Side chains at the interface of a DUF4142 minibinder

The starting design is a helical minibinder of 66 residues that rests its second and third helices against a DUF4142 domain-containing protein from Reichenbachiella. Every structure and outcome here is a computational prediction, and none comes from an assay.

Target sequence: MKILLVIFATSMLISTPVRIDSKIVYKALSGDSMELVTTALAKLEKESESAEVRAYTGALLTKKASFVKGVADKVKAFKEGATMLEEEIEADGANIEFRFLRLAVQEKSPGILGYKDNMDEDKKMILENYSDLSASLRRQIANYAQSSEFMPSSELPK

Starting binder: MSKKYKDLSKEEAIELLKKMDEIDKNGEEVSEEMFERFFQYLWNNVDELPTLSEEDLEKILKFLGF

Computed backbone of the complex, before any changes:
Amino acid sequence: MKILLVIFATSMLISTPVRIDSKIVYKALSGDSMELVTTALAKLEKESESAEVRAYTGALLTKKASFVKGVADKVKAFKEGATMLEEEIEADGANIEFRFLRLAVQEKSPGILGYKDNMDEDKKMILENYSDLSASLRRQIANYAQSSEFMPSSELPK
Amino acid sequence: MSKKYKDLSKEEAIELLKKMDEIDKNGEEVSEEMFERFFQYLWNNVDELPTLSEEDLEKILKFLGF
Repeated sequence: MKILLVIFATSMLISTPVRIDSKIVYKALSGDSMELVTTALAKLEKESESAEVRAYTGALLTKKASFVKGVADKVKAFKEGATMLEEEIEADGANIEFRFLRLAVQEKSPGILGYKDNMDEDKKMILENYSDLSASLRRQIANYAQSSEFMPSSELPK
Repeated sequence: MSKKYKDLSKEEAIELLKKMDEIDKNGEEVSEEMFERFFQYLWNNVDELPTLSEEDLEKILKFLGF
């Protein structure tokens, strides 16, 4: 008697991911333009919700705090952004890009905000995993390192 | 919610801010602890910040450094 093989056909949902161009996000984060920040935030708002969208949005909201007026609005924007980024890092602590975003936010944040506690750990994780990162992410980190005192180009693995 | 330190009242936070401003005006460095205590107040009391005096808000803005 031949054994009847039952093939379970699963419908795979094939989606063409609509990926935000991370260059737009990093240009806004590194620059000094409220227009670039608001444009990047608007593009992220059109994307399907994801950990990457939330992490980028969180970082951009902390940058937005530098442009909004008034103490209350600055603290609100920074708190919202930092909280969003921290939530994504907590959910995926192995994500090196999210740790890099936090390191950049923390290095550039005013000392009075007290948001500097993770820089040593995040730097260690970035450097230990650097050679395994995508070429695109390594390029963004290398660009950041050109002007970073905490994680300068000289510390990046070759 | 950041809660590393005992909560400050509004009056205590204003007194801390005054001390921080005096240290800064004397050319001295405000301690990390004083900054962290004041930041905890800002973080936890965002809705009350518009009620602060213009003079106090200007001091805070100086330290925020955005």

The binder covers two neighboring patches. Its Leu42, Trp43, Val46, Leu49, Pro50, Leu57, Ile60 and Leu61 lie along the target helix running from Val71 to Lys79. Its Phe35, Phe38, Phe39 and Phe63 gather around target Ile112, with Leu64 and Phe66 spanning both patches. Binder Glu36 sits near target Asp117. Each mutant is made from, and compared with, the best design so far, called the parent sequence.

1. Met20Ala + Phe38Val + Leu42Val comes out far behind in the prediction. In the parent sequence, Phe38 contacts target Ile112, Met20 grazes it, and Leu42 meets target Val75. With all three shortened, no reliable binding pose emerges. Lost hydrophobic bulk is a likely cause, though no single edit can be blamed.

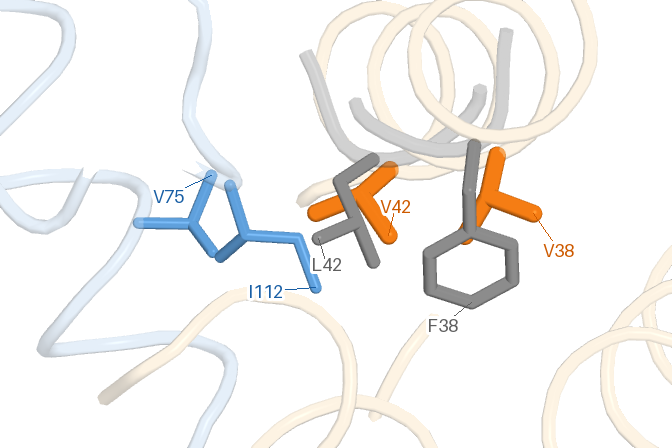
Leu42Val and Phe38Val near target Val75 and Ile112, with old side chains gray, new ones orange and target residues blue. Dashes in these pictures mark polar contacts in a single prediction; the discussion ignores those that don't recur across predictions.

2. Phe35Leu + Phe39Arg is far superior by the score and becomes the parent sequence. Leu35 keeps the contact with target Ile112. Arg39 retains target Ile112 and Leu113 and also reaches Tyr115. Arginine's hydrocarbon stem and polar tip may suit this boundary between nonpolar side chains and loop, but the two edits are not separated.

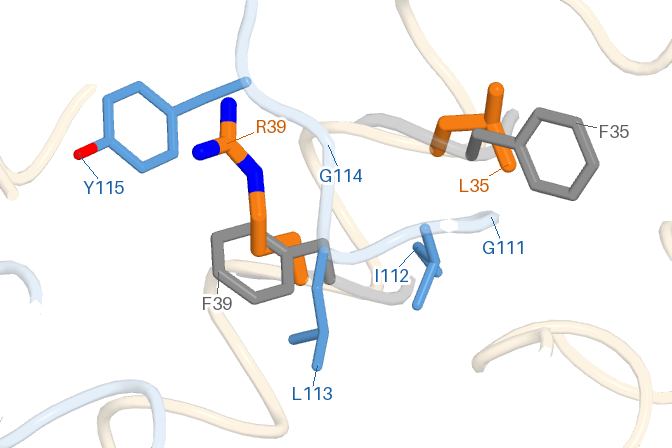
Phe39Arg and Phe35Leu beside the target stretch from Gly111 to Tyr115.

3. Arg39Leu + Leu57Gln comes out behind in the prediction. Leu39 touches only target Ile112, giving up Leu113 and Tyr115. Gln57 still meets target Val71, but sets a polar amide against a nonpolar side chain. Either change could be costly.

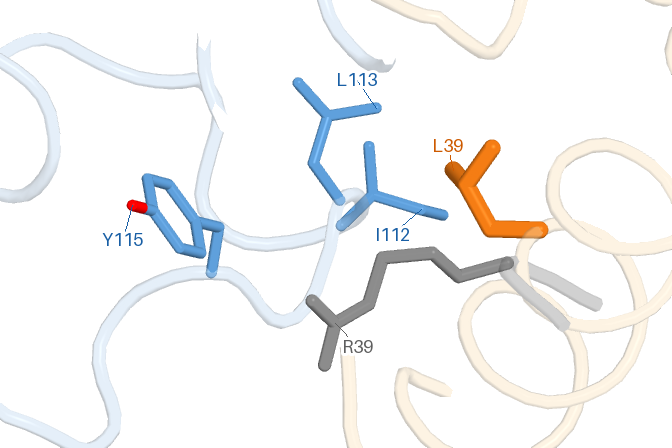
Arg39Leu with target Ile112, Leu113 and Tyr115.

4. With Trp43Phe alone, the mutant is far inferior by the score. The smaller ring keeps target Lys79 and Leu113, and the backbone hydrogen bond to Lys79 survives, but it trades target Phe78 for Val75. Binder Arg39 also leaves target Ile112 and Tyr115. In this setting, phenylalanine seems to fill the site less well.

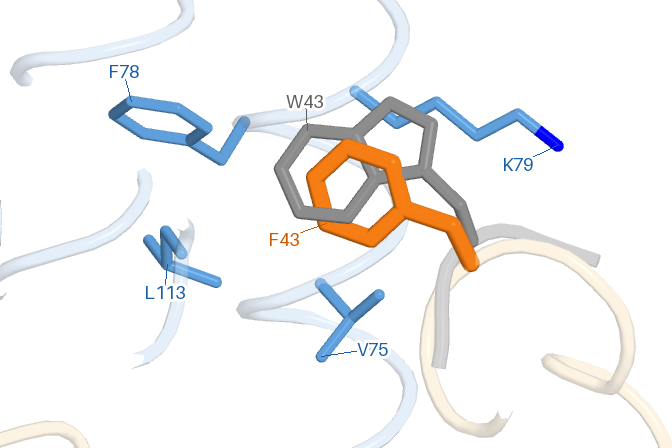
Trp43Phe among target Val75, Phe78, Lys79 and Leu113.

5. Ser2Phe + Leu42Met + Trp43Phe lands far behind in the prediction. Phe2 finds no lasting contact, while Met42 adds target Ile112 to Val75. Phe43 again misses target Phe78, and Arg39 again loses target Tyr115. The added edits do not offset the cost seen with Trp43Phe alone.

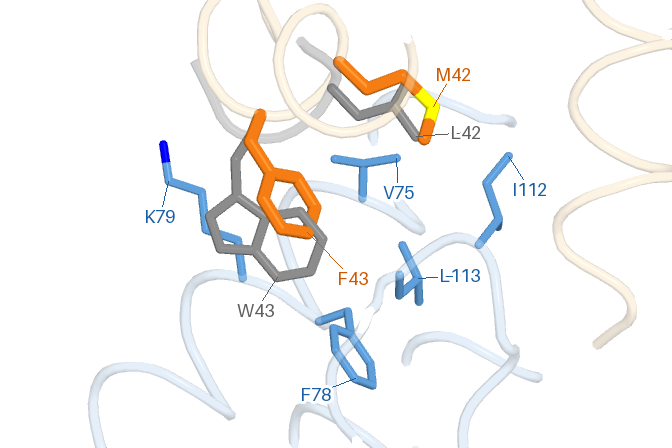
Trp43Phe and Leu42Met with target Val75, Phe78, Lys79, Ile112 and Leu113.

6. Leu42Gln + Leu57Phe is inferior by the score, and by a wide margin. The leucines rested on target Val75 and Val71, respectively, and the mutant has no dependable pose. Burying an amide at 42 or crowding a ring into 57 could each upset the fit.

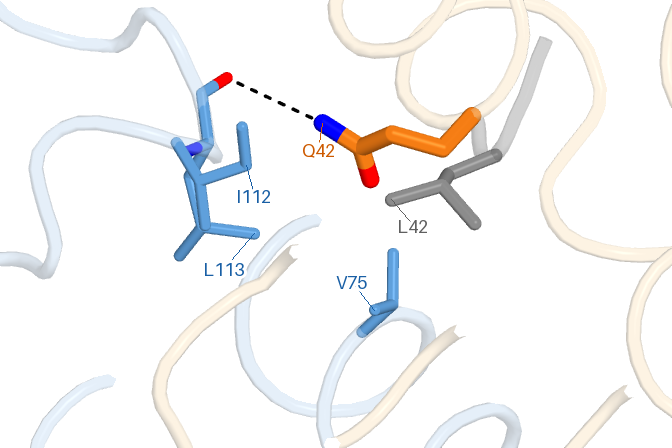
Leu42Gln near target Val75, Ile112 and Leu113.

7. The prediction puts Leu42Val + Leu64Thr far behind. Val42 still reaches target Val75, but Thr64 exchanges target Val71, Lys74 and Leu113 for Ile112 alone. A short, polar threonine probably cannot bridge the two patches, although Val42 may share the blame.

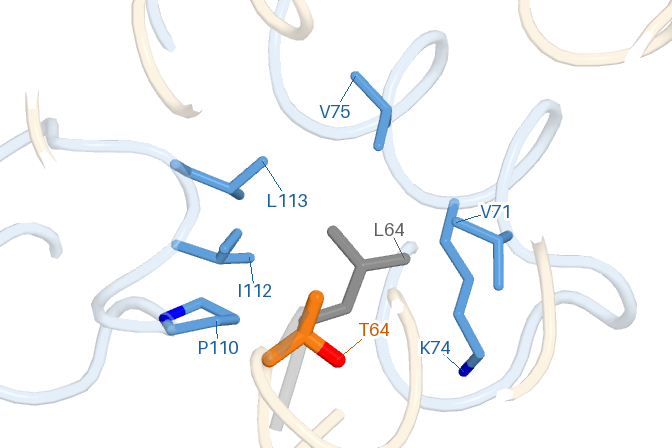
Leu64Thr amid target Val71, Lys74, Ile112 and Leu113.

8. Ser2Phe + Leu35His + Trp43Phe comes out ahead in the prediction, and all three edits are carried forward. Phe2 has no stable contact, and His35 holds target Ile112 as leucine did. This time Phe43 keeps target Phe78 while adding Val75. Binder Arg39 gains a hydrogen bond to the target's Ile112 backbone, and Met1 reaches target Ala82. Compared with mutant 5, this one has His35 and retains Leu42, so the effect of Phe43 appears to depend on its neighbors.

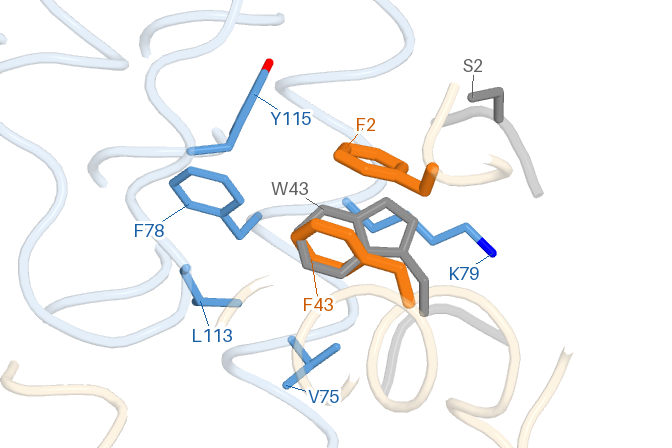
Trp43Phe and Ser2Phe with target Val75, Phe78, Lys79, Leu113 and Tyr115.

9. Phe63Leu is far inferior by the score. Leucine still touches target Ile112, but the backbone-to-backbone hydrogen bond between the two residues disappears. Arg39 also loses its own bond to Ile112 and its contact with target Tyr115. The ring may hold this region in position for hydrogen bonding.

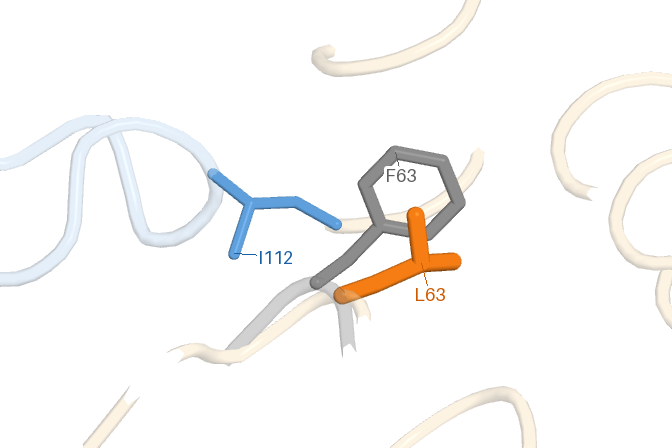
Phe63Leu next to target Ile112.

10. Arg39Phe + Phe43Met + Phe66Arg falls behind in the prediction. Phe39 keeps only target Leu113 and cannot make arginine's side-chain hydrogen bonds. Met43 loses Leu113, and Arg66 merely brushes target Pro110, where phenylalanine lay across a broad surface. A salt bridge appears between binder Lys4 and target Asp117, but which edit drives the net loss is unresolved.

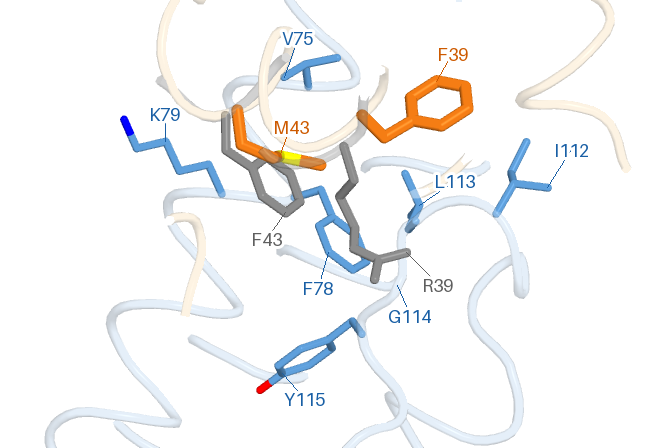
Phe43Met and Arg39Phe with target Val75, Phe78, Lys79 and Ile112 through Tyr115.

11. Glu36Lys is superior by the score and joins the parent sequence. Glutamate placed a negative charge near target Asp117, whereas lysine forms a salt bridge with it and lies against target Gly114. His35 gains a hydrogen bond to the target's Gly111 backbone, and Arg39 shifts its bond from target Ile112 to Leu113. Turning repulsion into attraction is the simplest explanation for this single edit.

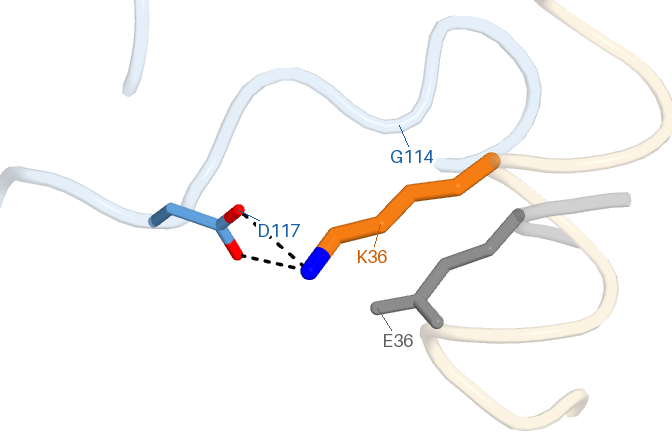
Glu36Lys with target Gly114 and Asp117.

12. His35Glu + Lys36Glu comes out far behind in the prediction. Glu35 keeps target Ile112 but loses Gly111, since a carboxylate cannot donate a hydrogen bond as histidine can. Glu36 loses the salt bridge and makes no consistent contact. Together with the previous mutant, this suggests that the region around target Asp117 disfavors added acid.

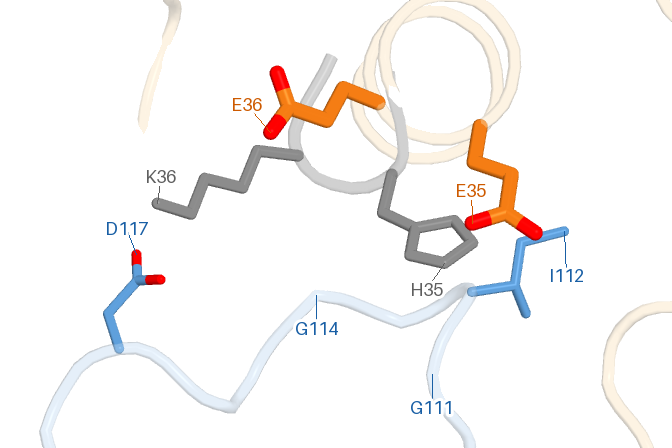
His35Glu and Lys36Glu near target Gly111, Ile112, Gly114 and Asp117.

13. By the score, Leu64Met is inferior. Methionine keeps target Val71, Lys74 and Leu113 but releases Ile112. Hydrogen bonds rearrange, with His35 losing target Gly111 while Arg39 and Phe63 regain Ile112. Leucine's branched shape may fit this junction better than a flexible, unbranched chain.

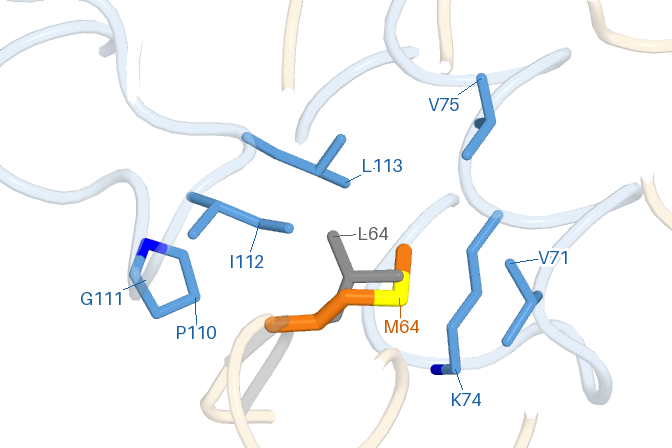
Leu64Met among target Val71, Lys74, Ile112 and Leu113.

14. Phe63Ile leaves the mutant far behind in the prediction. Phenylalanine sat against target Ile112, and with isoleucine no credible pose is found. As with leucine here, hydrophobicity alone seems insufficient, which points to the ring's size or flatness.

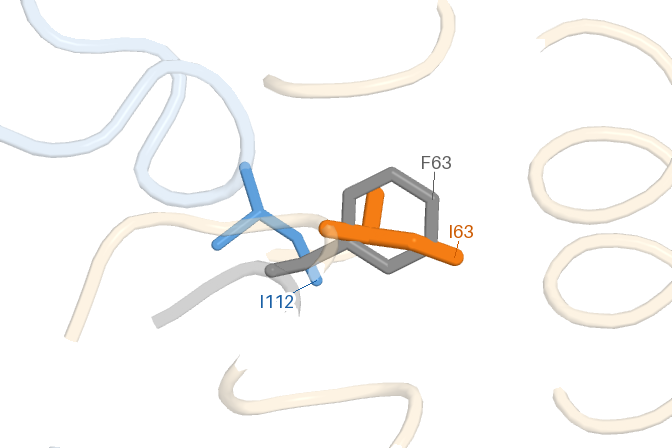
Phe63Ile beside target Ile112, with the mutant laid onto the earlier design's pose.

15. Met20His + Val46Gly is far inferior by the score. Met20 touched target Ile112 and Val46 touched target Lys76, but the mutant's placement is uncertain. Histidine brings polarity to a nonpolar contact, while glycine removes a side chain and tends to loosen a helix. Either could be responsible.

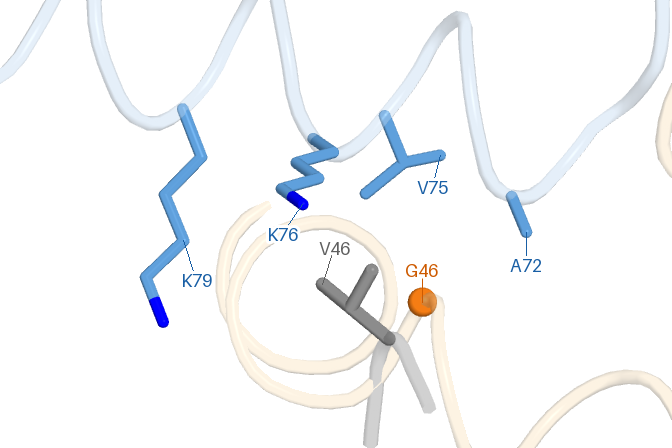
Val46Gly near target Ala72, Val75, Lys76 and Lys79, with the mutant overlaid on the earlier pose.

16. For Met20Gly + His35Tyr, the prediction is again far behind, with no trustworthy pose. Glycine strips away the side chain that met target Ile112, and tyrosine may be too long to reproduce histidine's bond to target Gly111. Every mutant that replaces Met20 loses its pose, which suggests a supporting role, though other edits always accompany the change.

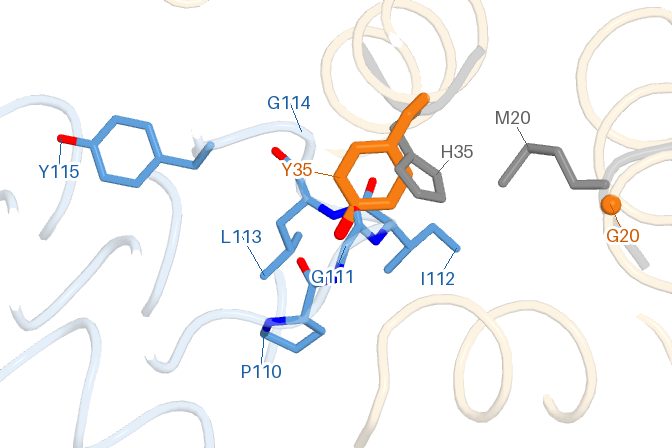
His35Tyr and Met20Gly by target Pro110 through Tyr115, with the mutant placed on the earlier pose.

17. Leu49Pro proves far inferior by the score. Leucine covered target Ala72 and Val75, and the mutant cannot be placed with confidence. Proline has less reach and no backbone NH, so directly before binder Pro50 it probably distorts the end of the helix.

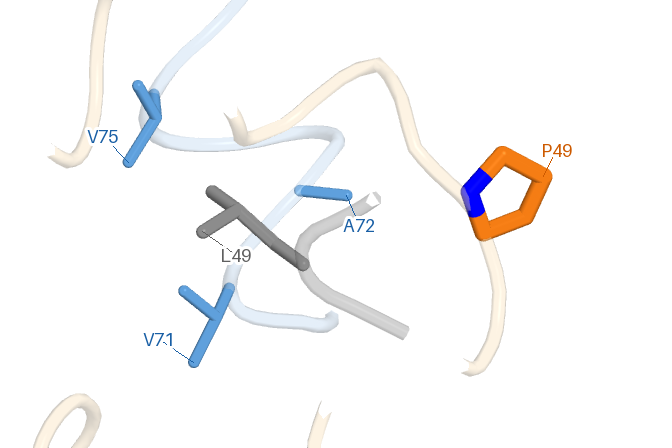
Leu49Pro near target Val71, Ala72 and Val75, with the mutant superposed on the earlier pose.

18. Phe66Gln comes out ahead in the prediction and is kept. Phenylalanine touched target Ala65, Ser66, Phe78 and Pro110, while glutamine only grazes Pro110. Binder Glu32 is no longer close to target Asp117, which may ease repulsion, but the contacts do not really explain the gain.

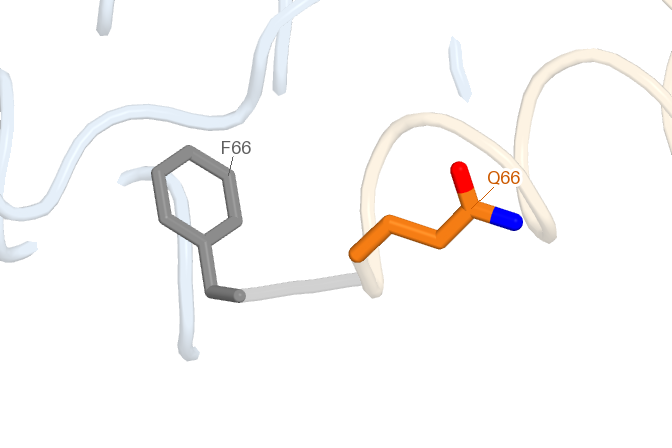
Phe66Gln, with the old binder laid onto the new pose and no target residue close enough to be drawn.

This last mutant is the best overall. It is far superior to the start by the score, and its interface is predicted with confidence. Relative to the start, it carries Ser2Phe + Phe35His + Glu36Lys + Phe39Arg + Trp43Phe + Phe66Gln.

Final binder: MFKKYKDLSKEEAIELLKKMDEIDKNGEEVSEEMHKRFRQYLFNNVDELPTLSEEDLEKILKFLGQ

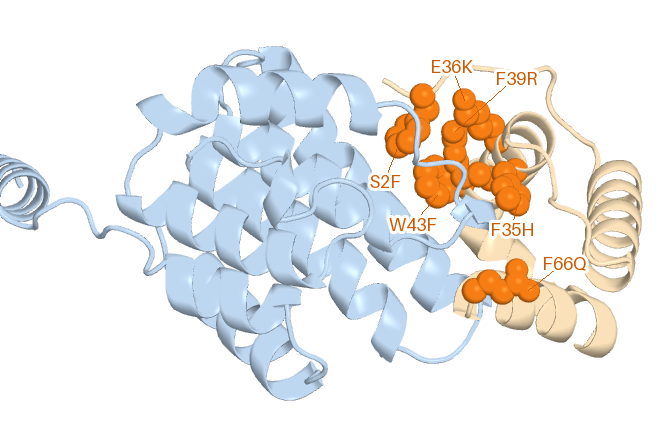
The final complex, with the target pale blue, the binder pale orange and side chains that differ from the start as orange spheres.

Against this target, the predictions favor a hydrophobic center with a polar rim. Binder Leu42, Val46, Leu49 and Leu57 cover the target helix, Leu64 bridges the two patches, and Met20, Phe38 and Phe63 surround target Ile112. Single edits give the firmest support to leucine at 49 and 64 and the aromatic ring at 63. Position 43 suits an aromatic side chain that reaches target Phe78, with the choice depending on its neighbors, while position 66 needs no ring.

At the rim, the predictions favor lysine at binder position 36, opposite target Asp117. Hydrogen-bond donors, His35 and Arg39, suit the target backbone from Gly111 to Gly114, though neither is tested alone. The changes to avoid, by these predictions, are added acid near target Asp117, smaller or polar side chains in the hydrophobic center, and glycine or proline at the helical contact positions.